Substitutions in an antibody Fv directed at SdhE

The surface covered by this antibody Fv was a largely helical patch on the FAD assembly factor SdhE from Alphaproteobacteria. It combined small alanine side chains with phenylalanine, valine, threonine and several charged residues, and it extended onto the acidic tail of the protein. Nothing was tested at the bench: all structures and all effects on binding were a model's predictions.

Target sequence: MTGTTRSSQGLDDRRKRLLFRCWHRGTREMDLVLGRFADAEIGTLAENELAELEQLLEVPDPDFYAAITGARPLPPEQTPALFARIKAFRAVDAD

Starting design: VH: QVQLVQSGAEVKKPGASVKVSCKASGYTFTTYYINWVRQAPRQGLEWMGMIKPKDGKTRYAQKFKDRVTMTRDTSTSTVYMELSSLRSEDTAVYYCARPLSVTLLLSAAYWGQGTLVTVSS VL: DIVMTQTPLSLSVTPGQPASISCRSSESSPGVDARLRLYWYLHKPGQPPQLLIYLGSYRASGVPDRFSGSGSGTDFTLKISRVEAEDVGVYYCMQRRKKTATFGGGTKVEIK

Structure prediction before any mutation:
């Protein structure tokens, strides 16, 4: 079991499933991008933001990673505000 | 409903210290940084620093690092900003603020009402 | 340290007309779109500051769509497509670097 540094204690079932899905993408890079964000945010996301996360988890990982690194954008209709927050979170330590 | 309530106005003499409190409610206090921002009369906004209540870790703006101390009391969901060696230039309204989200640390979105500190000789 | 320079220092606008505020950073952000570190605030007298735009271009909750943010590298712009009386105040850009923040000097917007 790789990844999470947070307890799932106190999370409802929807948030527990999302936390698990974020850490089980199948590559180290995608696990870290999504999993670390979820560790920090999953407990505080609003219902509409949980829906955005569910939508984003349906994006194929190569397309998601290309968009997060700036190599190739996602279509605008597939780029909710939460995507920018994930991108910004990944960038914090790169400063 | 997120709410930040600050202590009342203070009048201080040069050389004194001031400690402003900011009591948080309506969210999980320990998970969000609290930022402190001030505005002197006819001046711009100025970021002073931030504190993470869970572990008390702080980051201060370079201008204030030798004079500011931020602390918290998790049992009362309150953060404190103390500014020492006050000068007339420290006359300002002091604000505490919580970010929009846990990871956007500096995205000050929920603000206290402000605390006027007047430093007069 | 980052210096954030805003122009103009003040702006007098006829109601219903557009306004544009510029913000320039003394340093560019390597490796990541600099918009991800940029924020816009409005400060009205007698009120706390209000977050308008985060991550360069996203409107905070409750902010009307007449406000838009753009820019990249070192140059950023806030536009108000049609200024209303309620938009009067001082606008500040702010840039995050590492875990610190730097505000611009402010741009006062008034109604003619």
């Amino acid at each position: 079991m790789t990844g999470t540094t947070r307890s799932s204690q106190g999370l409802d079932d929807r948030r527990k499933r999302l936390l698990f899905r974020c850490w089980h993408r199948g590559t180290r890079e995608m696990d870290l991008v999504l999993g670390r964000f979820a560790d920090a945010e999953i407990g505080t996301l609003a219902e509409n933001e949980l829906a955005e996360l569910e939508q984003l988890l349906e994006v194929p990982d190569p397309d998601f990673y290309a968009a997060i690194t700036g190599a190739r954008p996602l279509p605008p209709e597939q780029t909710p505000a939460l995507f920018a927050r994930i991108k910004a979170f990944r960038a914090v330590d790169a400063d | 409903q997120v709410q930040l309530v600050q202590s009342g106005a203070e009048v201080k003499k040069p050389g004194a210290s001031v400690k402003v409190s900011c009591k948080a409610s309506g969210y999980t206090f320990t998970t969000y940084y609290i930022n402190w921002v001030r505005q002197a009369p006819r001046q711009g906004l100025e970021w002073m620093g931030m504190i993470k209540p869970k572990d008390g870790k702080t980051r201060y703006a370079q201008k204030f690092k030798d004079r500011v101390t931020m602390t918290r009391d998790t049992s009362t969901s309150t953060v404190y900003m103390e500014l020492s060696s006050l000068r007339s230039e420290d006359t300002a309204v002091y604000y505490c603020a919580r970010p929009l989200s846990v990871t956007l640390l500096l995205s000050a979105a929920y603000w206290g009402q402000g605390t006027l500190v007047t430093v007069s000789s | 340290d980052i210096v954030m320079t805003q122009t103009p220092l003040s702006l007098s606008v006829t109601p219903g007309q557009p306004a544009s505020i510029s913000c320039r950073s003394s340093e560019s952000s390597p490796g990541v779109d600099a918009r991800l570190r940029l924020y816009w605030y409005l400060h009205k007298p007698g009120q706390p500051p209000q977050l308008l735009i985060y991550l360069g271009s996203y409107r905070a909750s409750g902010v009307p769509d007449r406000f838009s943010g753009s820019g990249s590298g070192t140059d950023f712009t806030l536009k108000i497509s049609r200024v209303e009386a309620e938009d009067v105040g001082v606008y500040y850009c702010m840039q995050r670097r590492k875990k610190t923040a730097t505000f611009g000097g402010g741009t006062k917007v008034e109604i003619k």

Binder residues carry the prefix H: or L: for the heavy or light chain, and target residues carry none. Numbering is sequential along each chain and follows no antibody scheme.

In the starting model, CDR-H3 lay against Glu41, Thr44, Arg85 and Phe89, with CDR-H1 also meeting Thr44. The light chain covered the helical stretch from Ala81 to Ala91 and reached Asp95. Each variant was built on and compared with the running best, initially the starting design, and only substitutions that improved on it were carried forward.

The first variant, L:R96K, replaced a CDR-L3 arginine that formed a salt bridge with Asp95. It was predicted to be severely damaging, and the Fv could no longer be placed reliably on the target. Lysine retained the positive charge, so charge alone apparently did not account for what arginine supplied.

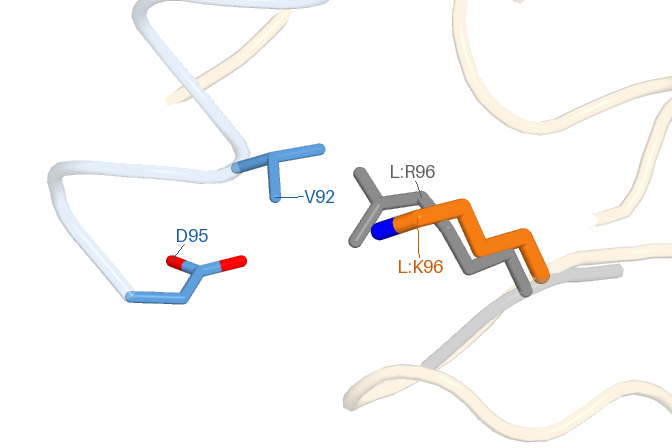
L:R96K is shown with Val92 and Asp95, the old side chain in gray, the new in orange and target residues in blue. Here and below, any dashes link polar atoms that lie close in one sampled model; a bond that most other predictions lack is treated as absent in the text.

L:R35E + L:R96Y changed the same salt-bridging arginine along with L:Arg35, which had no consistent target contact. The pair was predicted to be tolerated, with no clear gain. L:Tyr96 grazed Val92, L:Glu35 found no steady partner, L:Asp33 gained a salt bridge with Lys87, and H:Val102 shifted from Thr44 to Glu41. The bridge to Asp95 thus seemed dispensable here, although the new one may have compensated.

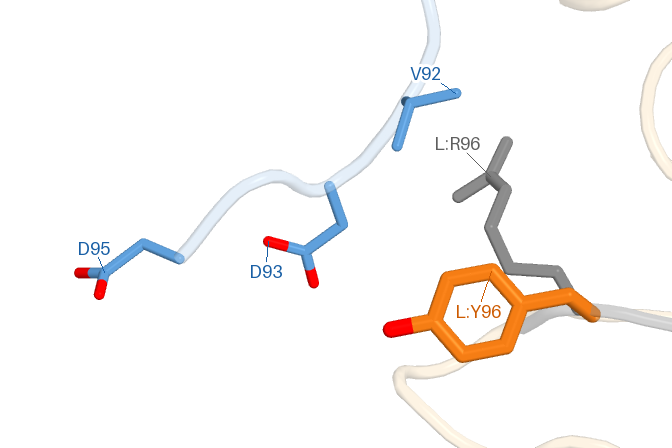
L:R96Y is shown with target residues Val92, Asp93 and Asp95.

H:T103Y altered a CDR-H3 threonine that packed against Glu41 and Phe89 and hydrogen-bonded to Glu41 through both backbone and side chain. The result was a large predicted loss, with no dependable binding arrangement. A tyrosine ring probably could neither fit the same space nor put its hydroxyl where threonine's had been.

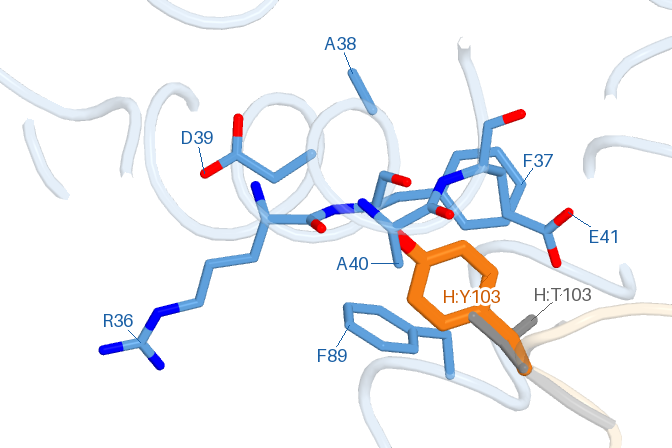
H:T103Y is overlaid on the earlier design's pose, near Phe37, Ala40, Glu41 and Phe89.

In L:Y54V + L:K99T, both original residues made only glancing contacts, framework L:Tyr54 with Ala81 and L:Lys99 of CDR-L3 with Val92. This variant was expected to be a much weaker binder, and its position on SdhE became uncertain. Such slight contacts did not explain the loss, and the two effects could not be separated.

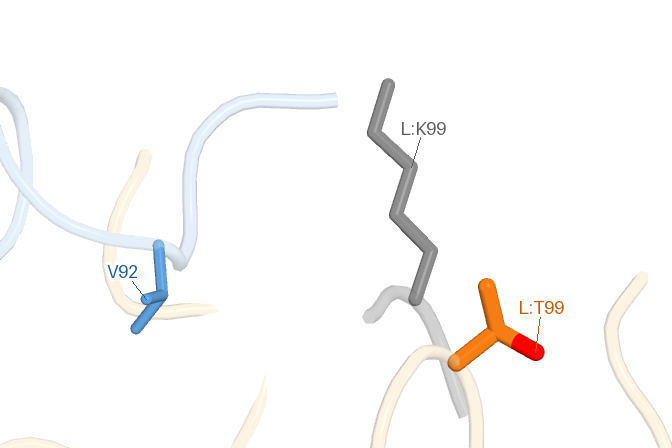
L:K99T is shown beside target Val92.

L:Y54S changed only the tyrosine that brushed Ala81. It underperformed badly in silico and gave no convincing complex. Losing this ring was therefore enough to do harm, perhaps because it supported the neighbouring binding loops.

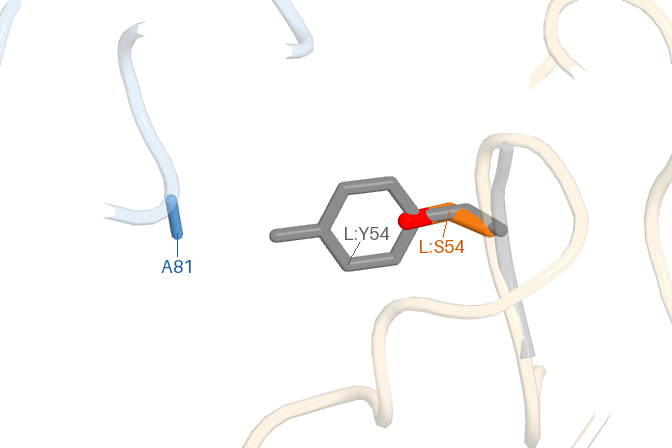
L:Y54S is shown beside target Ala81.

L:L36V shortened a CDR-L1 leucine that rested against Lys87 and Ala88. It was expected neither to help nor to hurt. Valine kept both contacts, suggesting that a smaller aliphatic group sufficed. L:Asp33 gained packing and a salt bridge with Lys87, but L:Arg35 also approached that lysine, and the like charges may have offset any benefit.

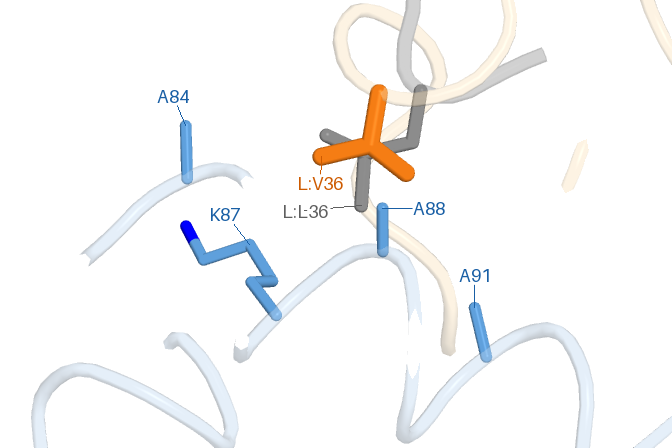
L:L36V is shown among target residues Ala84, Lys87, Ala88 and Ala91.

L:Y54L put leucine in place of the framework tyrosine at the edge of Ala81. A large predicted loss followed, and the model settled on no reliable placement. Since neither a small polar residue nor a sizeable aliphatic one could stand in, the position probably needed something particular to tyrosine, such as its flat ring.

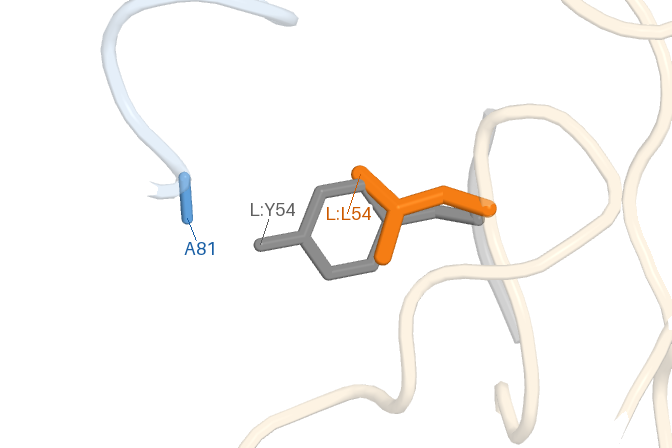
L:Y54L is overlaid on the earlier design's pose, beside Ala81.

L:L55E + L:R96H replaced the CDR-L2 leucine lying on Ala84 and Arg85 and the arginine paired with Asp95. The combination was expected to hurt greatly and left no trustworthy contacts to inspect. Glutamate may have been a poor match for a nonpolar contact despite the nearby Arg85, but the histidine could equally have been responsible.

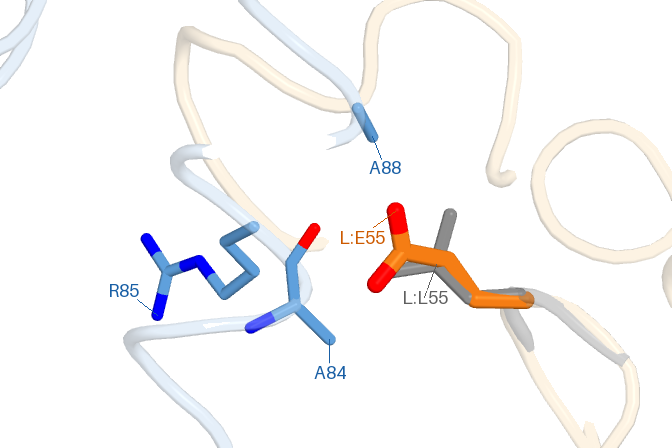
L:L55E is overlaid on the earlier design's pose, near Ala84, Arg85 and Ala88.

H:Y32I + H:S101I exchanged the CDR-H1 tyrosine packed against Thr44 and the CDR-H3 serine hydrogen-bonded to Glu41. It was predicted to be highly damaging, with no well-defined complex. Isoleucine had no hydroxyl to offer Glu41, which was a plausible cause, though the tyrosine ring was lost at the same time.

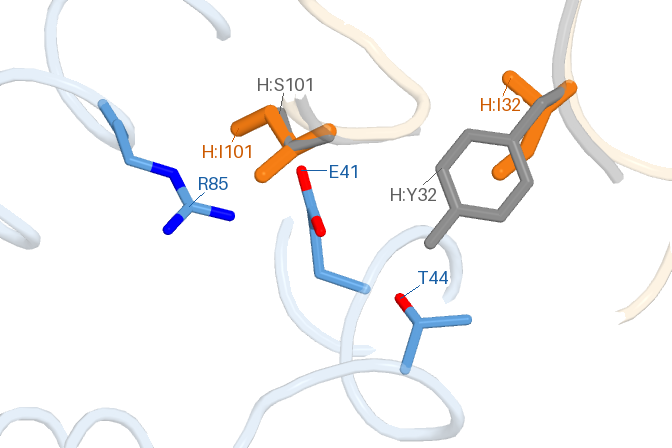
H:Y32I + H:S101I is overlaid on the earlier design's pose, near Glu41, Thr44 and Arg85.

H:V102P changed the CDR-H3 valine that lay against Thr44. It outperformed the starting design in silico and became the running best. Proline packed against Ala40 and Glu41, while neighbouring H:Thr103 gained a contact with Phe37. By restricting backbone rotation, the proline ring may have held the loop in a shape suited to this helix.

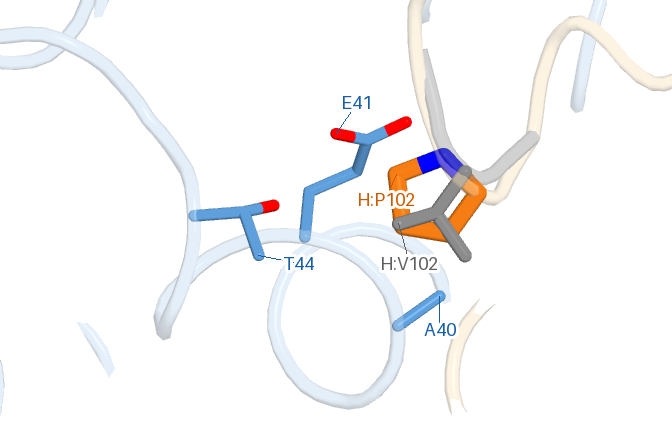
H:V102P is shown with target residues Ala40, Glu41 and Thr44.

On that background, H:T103W replaced the threonine that now touched Phe37, Glu41 and Phe89 and still hydrogen-bonded to Glu41. The variant was expected to be a far weaker binder and could not be positioned with confidence. As with tyrosine, the likely problem was a bulky aromatic group in a site fitted to a small polar one.

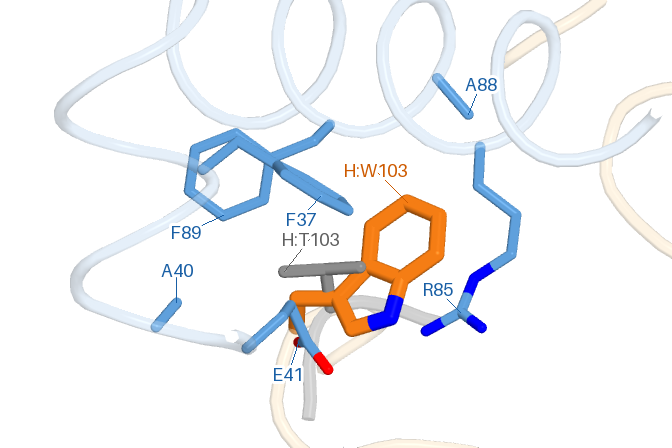
H:T103W is shown with target residues including Phe37, Glu41, Arg85 and Phe89.

L:K98R altered a CDR-L3 lysine with no persistent target contact. It was predicted to be tolerated but brought no advantage and was not kept. Arginine only skimmed Asp95, and H:Pro102 lost its contact with Ala40. Mere proximity to the acidic tail seemed to add little.

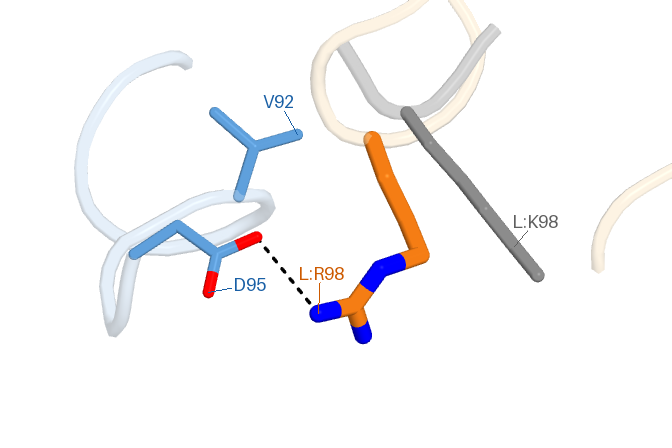
L:K98R is shown with target residues Val92 and Asp95.

H:S101T + L:R37L changed the serine bonded to Glu41 and a CDR-L1 arginine that had no steady partner on SdhE. The pair was predicted to be advantageous, and both substitutions joined H:V102P in the running best. H:Thr101 preserved the hydrogen bond and added packing against Arg85, L:Leu37 lightly touched Val92, and L:Leu55 reached Ala88. Threonine's extra methyl group may have improved the fit, and leucine may have suited the nonpolar surface, but neither substitution was examined alone.

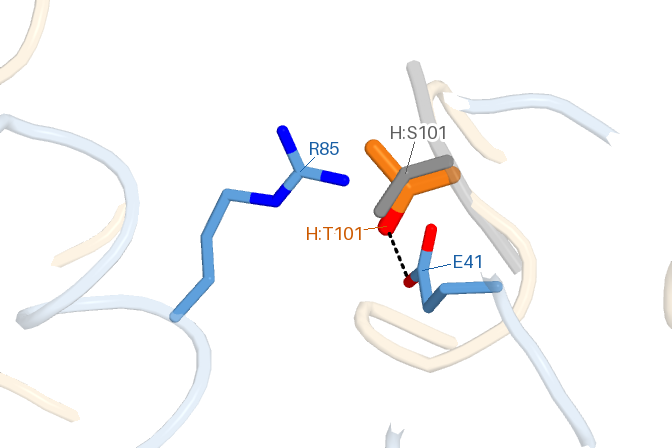
H:S101T is shown with target residues Glu41 and Arg85.

H:P102G removed the proline seated on Ala40 and Glu41. This was expected to hurt severely, and no reliable binding mode remained. Valine and proline both offered nonpolar packing and limited backbone freedom, so glycine probably cost the loop both contact and shape.

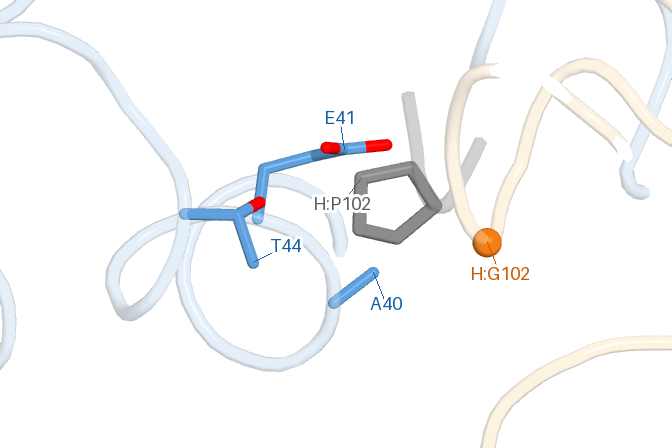
H:P102G is shown with target residues Ala40, Glu41 and Thr44.

H:Y33M replaced a CDR-H1 tyrosine that did not consistently touch the target. Predicted binding was essentially unchanged, and the running best stood. Methionine made no lasting contact either, consistent with a position outside the working interface.

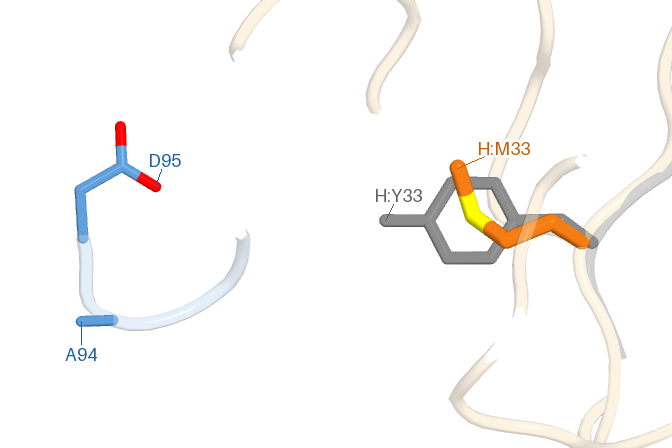
H:Y33M is shown with target residues Ala94 and Asp95.

H:Y32T changed the adjacent tyrosine, which by this stage only brushed Thr44. It underperformed the running best in silico. Threonine made no steady contact, suggesting that the longer aromatic side chain had been useful either for reaching Thr44 or for bracing nearby loops.

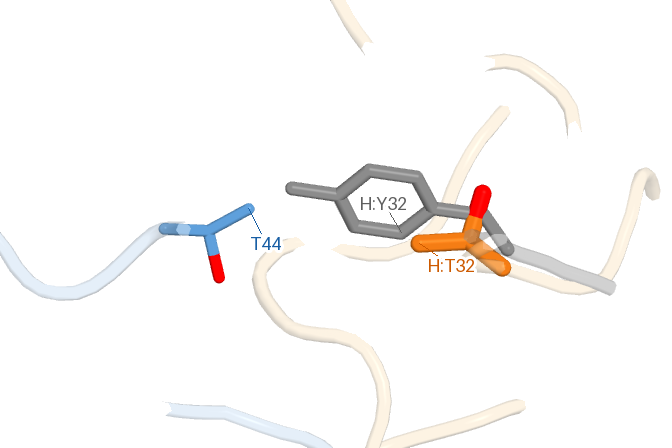
H:Y32T is shown beside target Thr44.

H:T103Q + L:L36I altered the threonine that engaged Phe37, Glu41 and Phe89, together with the leucine on Lys87 and Ala88. The predicted loss was large, and the Fv had no secure placement. Glutamine was the likelier cause, since H:Thr103 had resisted other replacements whereas L:Leu36 had accepted valine, but the pairing left this unproven.

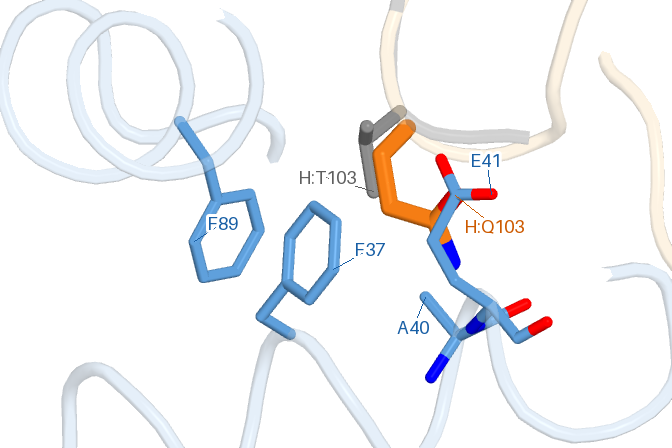
H:T103Q is overlaid on the earlier design's pose, near Phe37, Ala40, Glu41 and Phe89.

L:R96I replaced an arginine that, in the running best, lay against Val92 and no longer bridged to Asp95. The variant was expected to be a stronger binder and was carried forward. Isoleucine kept the Val92 contact, H:Leu105 also closed onto Val92, and L:Lys99 reached Ala94, while L:Leu36 and L:Leu55 both lost Ala88. A branched hydrocarbon probably suited the valine better than a long charged chain. That reading was compatible with the tolerated tyrosine variant, although the contacts did not explain why lysine had fared so much worse than arginine.

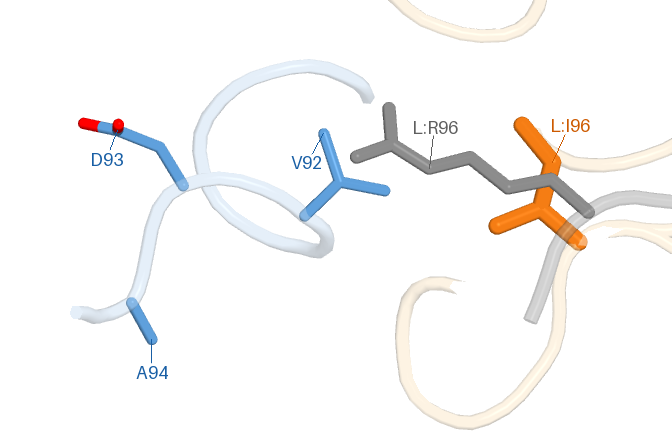
L:R96I is shown with target residues Val92, Asp93 and Ala94.

The best design overall carried H:S101T + H:V102P + L:R37L + L:R96I. It far outperformed the starting design in silico, though its interface was predicted with only moderate confidence.

Final design: VH: QVQLVQSGAEVKKPGASVKVSCKASGYTFTTYYINWVRQAPRQGLEWMGMIKPKDGKTRYAQKFKDRVTMTRDTSTSTVYMELSSLRSEDTAVYYCARPLTPTLLLSAAYWGQGTLVTVSS VL: DIVMTQTPLSLSVTPGQPASISCRSSESSPGVDARLLLYWYLHKPGQPPQLLIYLGSYRASGVPDRFSGSGSGTDFTLKISRVEAEDVGVYYCMQIRKKTATFGGGTKVEIK

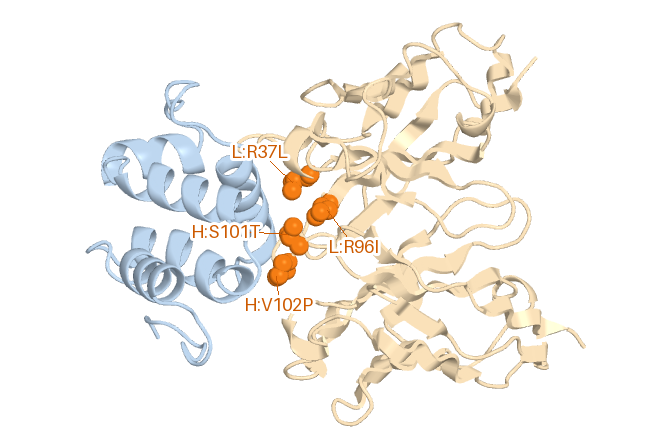
The whole final complex is shown with SdhE in pale blue, the Fv in pale orange and the side chains that differ from the start as orange spheres.

Taken together, the predictions favored a binder anchored by CDR-H3 around Glu41. They preferred small hydroxyl-bearing side chains, H:Thr101 and H:Thr103, to hydrogen-bond with that glutamate while packing against Arg85 and against Phe37 and Phe89, respectively. A rigid H:Pro102 sat between them. Elsewhere the favored contacts were mostly nonpolar: H:Leu104 on Arg85, L:Leu55 on Ala84 and Arg85, L:Tyr58 on Ala81 and Ala84, and L:Leu36 on Lys87, where valine also served. L:Ile96, H:Leu105 and L:Lys99 gathered around Val92, and a salt bridge to Asp95 was not required.

The predictions argued against bulky aromatics in place of H:Thr103, glycine in place of H:Pro102 and lysine at the position of L:Ile96. They also favored keeping L:Tyr54 and H:Tyr32, whose importance exceeded what their light contact with SdhE suggested.